Biochemist: The target is sister chromatid cohesion protein DCC1 from Eufriesea mexicana.

Target sequence: MESWRIGTPEKMEPKGEYLSGIAYITWNNLTMTKEVVSFTEADLSNDINERFNQLFKAKNKWTVQEITPYLINLTTHRMNVNALLTKYARCSVINGIKYYNSKHGK

Starting minibinder: SLLYLKRKKRVLSLKKEILETLAKGERFPIDETNPLQMMALFGVKPGDDFSEKEFDSYAKSFEAYANYVKKKNQ

Predicted complex (target, then binder):
């Protein structure tokens, strides 16, 4: 969860490794809280373009750590996770943290 | 120690609650000021094979984070 790094003087960022591929964390503006949301990699399309559409519909920006469990099964010898992100997503840096989001505004 | 066993049971109970909520397709709101809930979400490997010393180390880290969040929210 990248938002805790902005306000934290130390690297106390939690790691949610056992939730990898079954949930993600997002901010809920209505409740002003962070939430764990069910999101299962196995239910996503095996078509890479559709999978990226599903990912960005679920959460508009992702770190590499967050998105990797949802891409790792579509990697090949020639295309690792970083290569998939370079080809199918846009990278931005917000407060020193690298995020990936849709290549198009929608 | 007795405190360790009580806290370990609480973390395991929270893990079950979180997973049951997610299995229903529901959202689980995070209370960052609850160190045992944070441990259930982030701080321990799947399963419950950890030493009391490892548990204490993780618990202290999340207690420090909880205090930071409380202070930030004042």
């Amino acid at each position: 969860m990248e938002s805790w790094r902005i306000g934290t003087p130390e690297k106390m960022e939690p790691k949610g490794e056992y939730l990898s591929g079954i949930a993600y964390i997002t901010w809920n503006n209505l409740t002003m809280t962070k939430e764990v949301v069910s999101f299962t990699e196995a239910d996503l399309s095996n078509d890479i373009n559709e999978r990226f559409n599903q990912l960005f519909k679920a959460k508009n920006k992702w770190t590499v750590q967050e998105i990797t469990p949802y891409l790792i099964n579509l990697t090949t010898h020639r295309m690792n996770v970083n290569a998939l992100l370079t080809k199918y997503a846009r990278c931005s840096v917000i407060n020193g943290i690298k995020y990936y989001n849709s290549k198009h505004g929608k | 120690s007795l405190l360790y066993l009580k806290r370990k049971k609480r973390v395991l109970s929270l893990k079950k609650e979180i997973l049951e909520t997610l299995a229903k397709g529901e959202r689980f709101p995070i209370d960052e000021t609850n160190p045992l809930q944070m441990m259930a979400l982030f701080g321990v490997k799947p399963g419950d094979d950890f030493s009391e010393k490892e548990f204490d180390s993780y618990a202290k880290s999340f207690e420090a984070y909880a205090n930071y969040v409380k202070k930030k929210n004042q």

Structural biologist: The structures and the effects at the interface all come from computation, with nothing measured.

Biochemist: What happens when the binder takes P29->N/I30->E?

Structural biologist: That step is computed to be strongly unfavorable. In the starting design, our reference, loop residue I30 lies against the target's I25, K34, E35 and V36 and makes a backbone hydrogen bond with K34. P29, on the binder's strand, only grazes the target. The mutant has no reliable predicted placement. A charge beside the hydrophobic I25 and V36 is a plausible cause, but the two mutations cannot be separated.

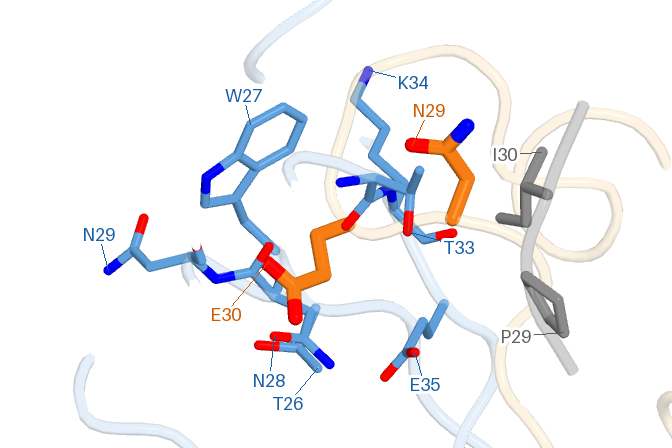
P29->N/I30->E laid onto the earlier pose near target T33, K34 and E35, with old side chains gray, new ones orange and target residues blue. These views use one predicted model apiece and draw its polar contacts as dashes; the text follows the consensus of the predictions, so the two can differ.

Biochemist: And M38->A, in the binder's second helix?

Structural biologist: It is computed to be neutral, so the reference stays. M38 rests on the target's P14, whereas the short alanine makes no lasting contact. That hydrophobic touch seems dispensable in this pose.

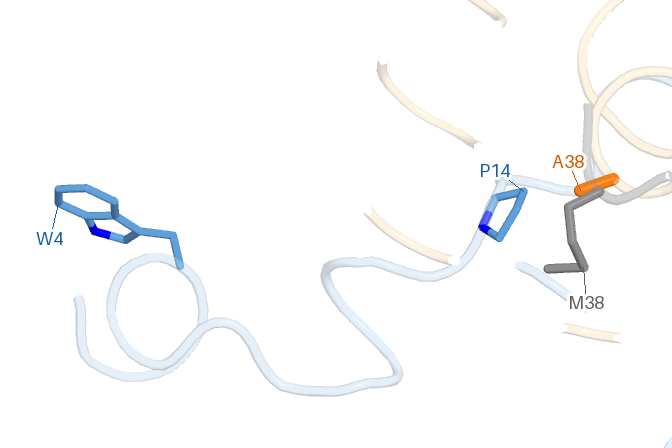
M38->A with target W4 and P14.

Biochemist: How does I30->V/A40->K fare?

Structural biologist: The pair is computed to be highly unfavorable, and no dependable pose emerges. Valine is one carbon shorter than isoleucine and may fill the space by target I25 and V36 less well. Lysine puts a long, charged chain in the second helix, where A40 just brushes target Y18. Either could be responsible.

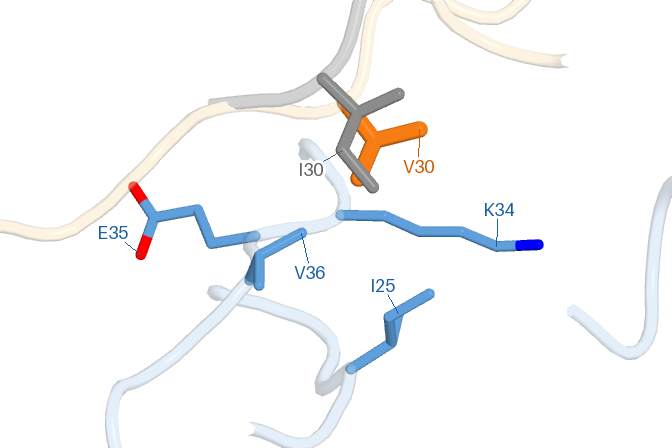
I30->V with target I25, K34, E35 and V36.

Biochemist: What about R27->V/F28->M, on the binder's strand?

Structural biologist: This is computed to be unfavorable. V27 still lies against target E35 and V37, but it cannot make arginine's salt bridge to E35. M28 keeps the backbone hydrogen bond with target V36, and the binder's K45 gains contact with target Y18. The missing charge pair is a likely cost, though losing the ring of F28 may matter too.

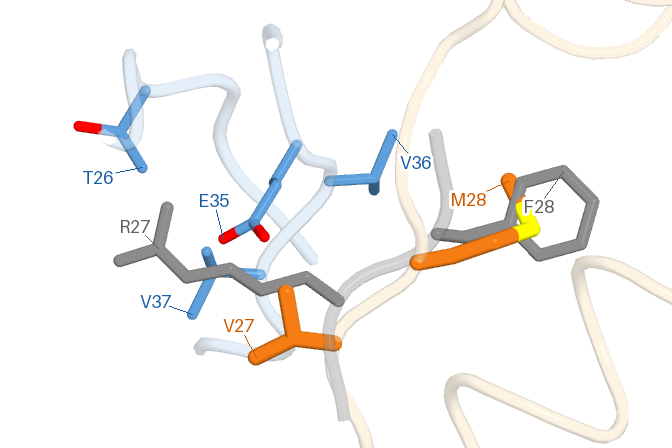
R27->V/F28->M with target E35, V36 and V37.

Biochemist: Suppose we take I30->M/F42->Y.

Structural biologist: The effect is computed to be neutral, and neither mutation is kept. M30 reproduces the isoleucine's contacts, including the backbone bond to target K34. In the second helix, Y42 sits on target P14 and I25 just as phenylalanine does. Both sites appear to accept a similar side chain with enough hydrophobic surface.

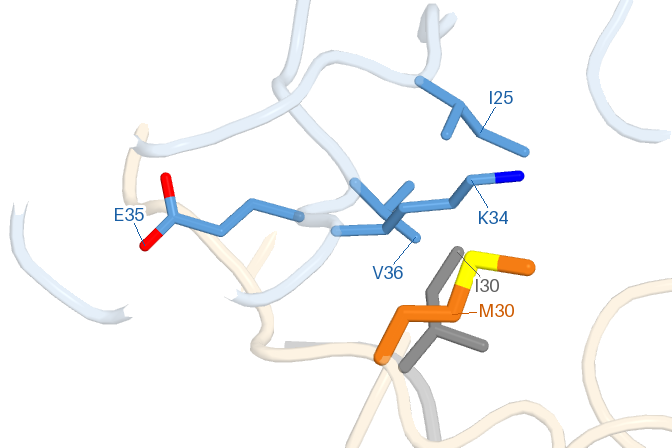
I30->M with target I25, K34, E35 and V36.

Biochemist: What does R27->E/P29->R do?

Structural biologist: It is computed to be very unfavorable, leaving the binder's placement uncertain. Glutamate replaces the partner of target E35 with a like charge, while the new arginine lies close to target K34. Repulsion at either spot could unsettle the strand.

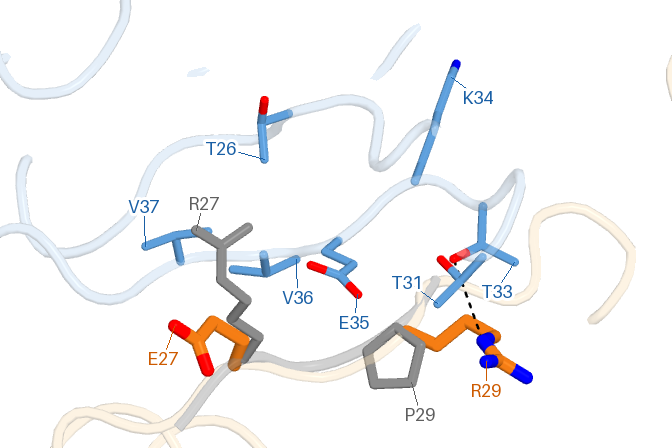
R27->E/P29->R with target T33, K34, E35, V36 and V37.

Biochemist: And R27->Y alone?

Structural biologist: That is computed to be strongly unfavorable, again without a trustworthy pose. Here one mutation suffices. Tyrosine cannot form the salt bridge to target E35, and its rigid ring may fit poorly beside target V37. Every replacement of R27 so far removes the positive charge and comes in a poorer design, which suggests that the charge matters.

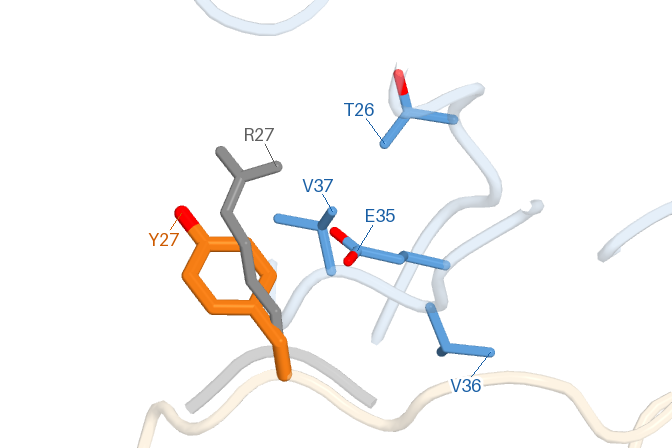
R27->Y with target E35, V36 and V37.

Biochemist: In the second helix, how about A40->F/P46->I?

Structural biologist: Together they are computed to be unfavorable. F40 reaches target Y18 and L19, and position 46 trades proline's packing on Y18 for a backbone hydrogen bond to it. The binder shifts, its V44 also bonding to Y18 and its F62 meeting target M12, but F42 leaves target I25. The new contacts apparently fail to repay that rearrangement.

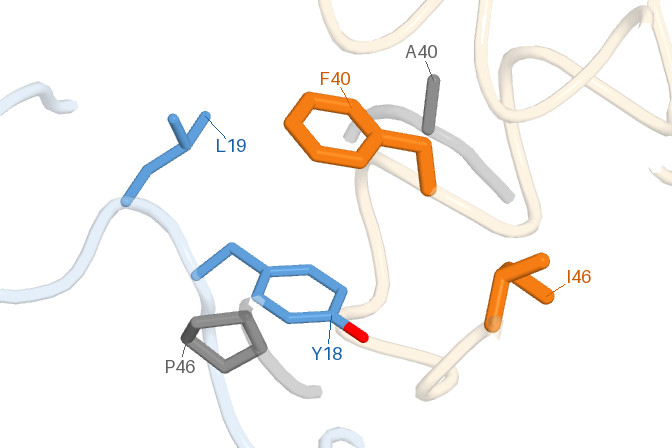
A40->F/P46->I with target Y18 and L19.

Biochemist: What comes of P29->S?

Structural biologist: It is computed to be favorable and becomes the reference. Proline only skims target T33, K34 and E35, whereas serine settles against T33 and hydrogen-bonds to it. The binder's R27 and I30 lose their packing on E35, yet the design improves. A small hydroxyl side chain seems well matched to the threonine. Asparagine and arginine here each came with a second mutation, so their own effects remain unknown.

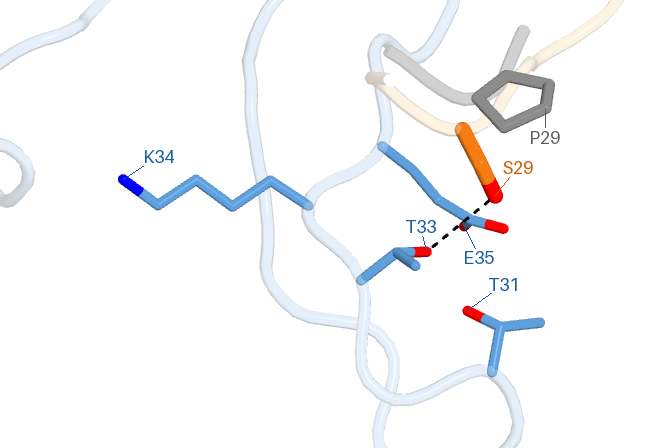
P29->S with target T31, T33, K34 and E35.

Biochemist: With S29 in place, what about E26->D?

Structural biologist: This one is computed to be neutral and is not carried forward. In the loop before the binder's strand, E26 makes only glancing contact with target V36, V37 and S38. Aspartate keeps the charge and still grazes V36 and S38, so little changes.

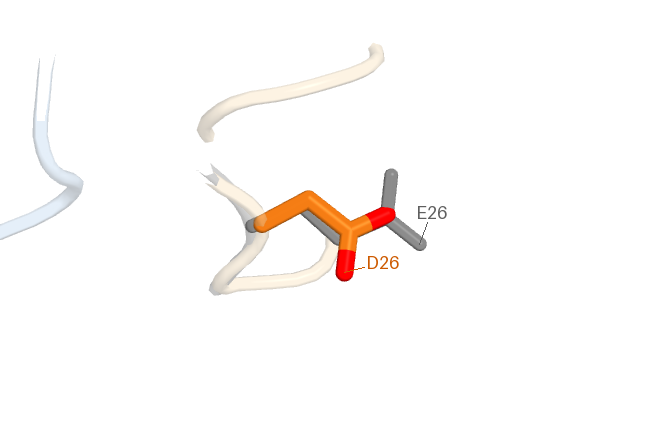
E26->D, with no target residue close enough to be drawn.

Biochemist: And K45->V/D48->F?

Structural biologist: The combination is computed to be favorable, and both join S29 in the reference. K45, in the second helix, only brushes target E17 and Y18, and V45 has no steady contact. Loop position 48 has none before or after. The pose shifts, but the contacts at these positions do not explain the gain. Exchanging two charges for hydrophobic groups might alter how the binder's own structure settles.

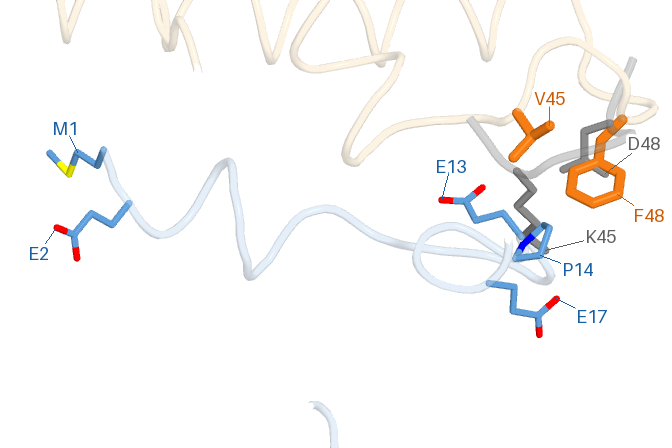
K45->V/D48->F with target M1, E2, E13, P14 and E17.

Biochemist: How does P46->N do on that background?

Structural biologist: It is computed to be markedly unfavorable. P46 has no stable target contact in this reference, and asparagine only just reaches target W4. The binder moves, so that R27 packs on target E35 and E32 gains packing and a salt bridge with target K34. However, the binder's K15 and L19 leave target Y18, and E26 loses a backbone hydrogen bond with target S38. Those losses probably outweigh the gains.

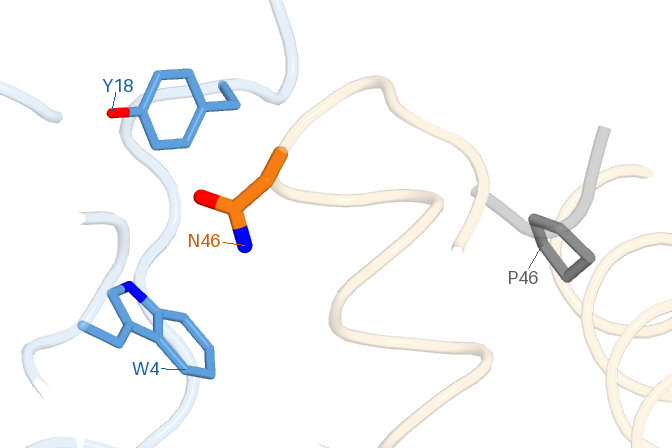
P46->N, with the old binder laid onto the new pose, near target W4 and Y18.

Biochemist: What about F28->W/F48->S?

Structural biologist: That step is computed to be unfavorable. W28 preserves both the packing and the backbone bond with target V36, and S48, like F48, has no steady contact. The pose changes, though. The binder's L22 moves from target A23 to V37, R27 and I30 pack on target E35, and both L22 and E26 lose hydrogen bonds to target S38. The larger ring may dislodge that end of the interface, or removing F48 may undo part of the earlier gain.

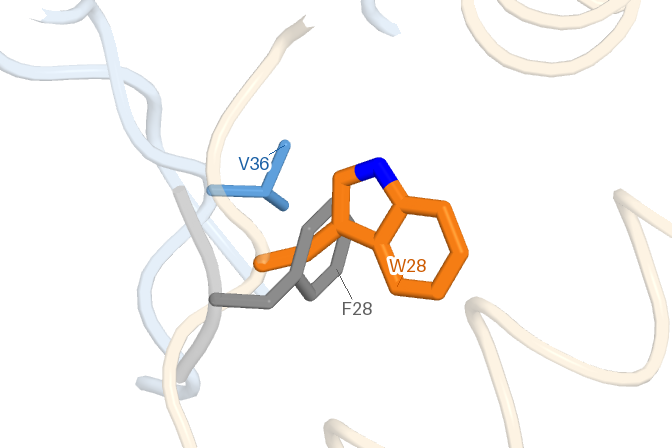
F28->W with target V36.

Biochemist: And E26->G?

Structural biologist: It is computed to be neutral, leaving the reference as it is. Glycine makes the same backbone hydrogen bond with target S38 that glutamate does. As with aspartate, the side chain seems to count for little here.

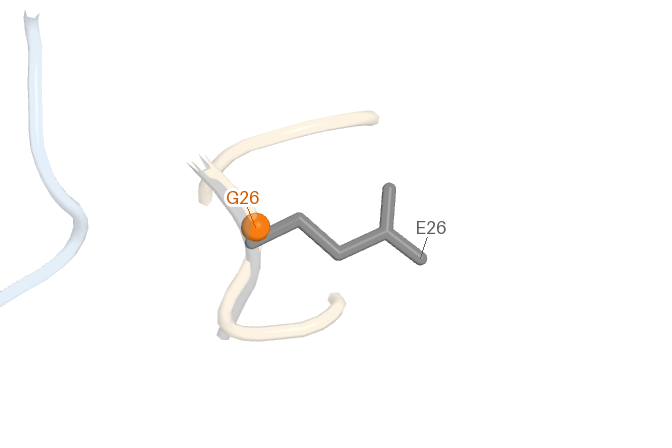
E26->G, with no target residue close enough to be drawn.

Biochemist: What follows from G43->E/F50->E?

Structural biologist: They are computed to be unfavorable. In the second helix, position 43 goes from grazing target K15 to grazing target Y18, while loop position 50 makes no lasting contact either way. The binder shifts and its E32 forms a salt bridge with target K34, but its K15, L19 and A40 all lose their hold on Y18. That may be the cost, or replacing F50 with a charge may disturb the binder's own packing.

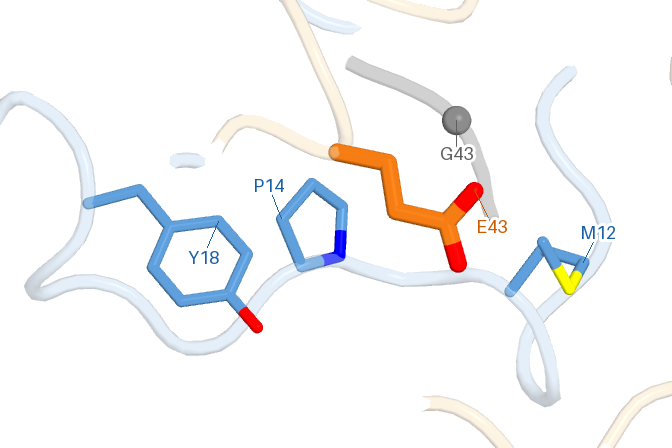
G43->E, with the old binder laid onto the new pose, near target M12, P14 and Y18.

Biochemist: What if we combine two earlier mutations, E26->G/P46->N?

Structural biologist: The pair is computed to be favorable and gives a new reference, although on the same background G26 alone is neutral and N46 alone is strongly unfavorable. N46 now hydrogen-bonds to the backbone of target W4, and G26 keeps its backbone bond with target S38 and adds another. In the shifted pose, I30 reaches target P14, and E32 packs and forms a salt bridge with target K34. The binder's K15 and L19 leave target Y18, and L22 leaves target A23. Glycine's flexibility may let the loop hold S38 through a movement that otherwise breaks that link.

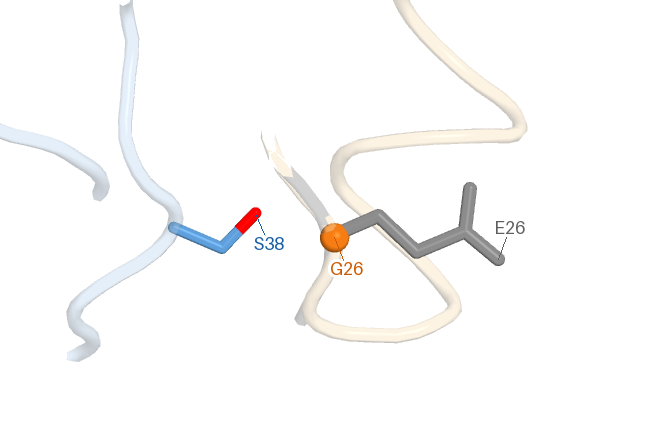
E26->G with target S38.

Biochemist: Which design is best overall?

Structural biologist: That one, carrying E26->G/P29->S/K45->V/P46->N/D48->F. It is computed to be far more favorable than the start, and its interface is predicted with confidence.

Final sequence: SLLYLKRKKRVLSLKKEILETLAKGGRFSIDETNPLQMMALFGVVNGFDFSEKEFDSYAKSFEAYANYVKKKNQ

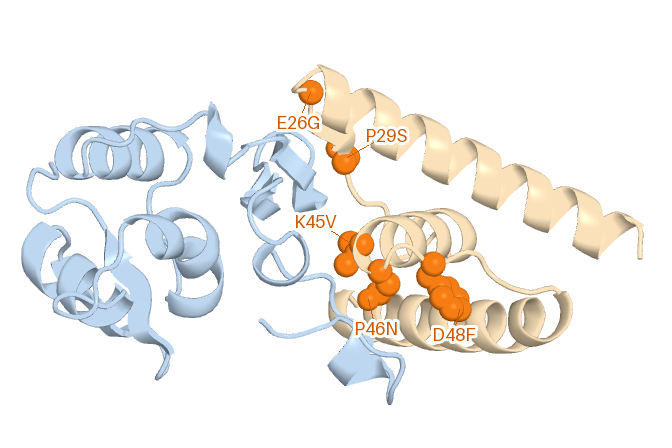
The whole final complex, with the target pale blue, the binder pale orange and side chains that differ from the start as orange spheres.

Biochemist: So what does this target want from a binder?

Structural biologist: The predictions favor backbone pairing along the target's K34 to S38 strand, through the binder's I30, F28 and G26, with L22 also holding S38. They favor arginine at 27 for target E35, a small hydroxyl at 29 for T33, and isoleucine or methionine at 30 against V36. The binder's acidic E32 complements target K34.

The other face is mostly hydrophobic. The binder's M38, L41, F42, V45 and F62 gather around target W4, and N46 bonds to its backbone. Aromatic residues of the third helix add cover, with Y58 and F62 on target I6, Y65 on P9, M12 and P14, and Y68 on P9 and E10, though no step tests them.

The predictions argue against replacing R27, or using N46 without G26. More tentatively, since these come from paired mutations, they disfavor glutamate or valine at 30, substitutions at 28, large side chains at 40, and acidic residues at 43 and 50.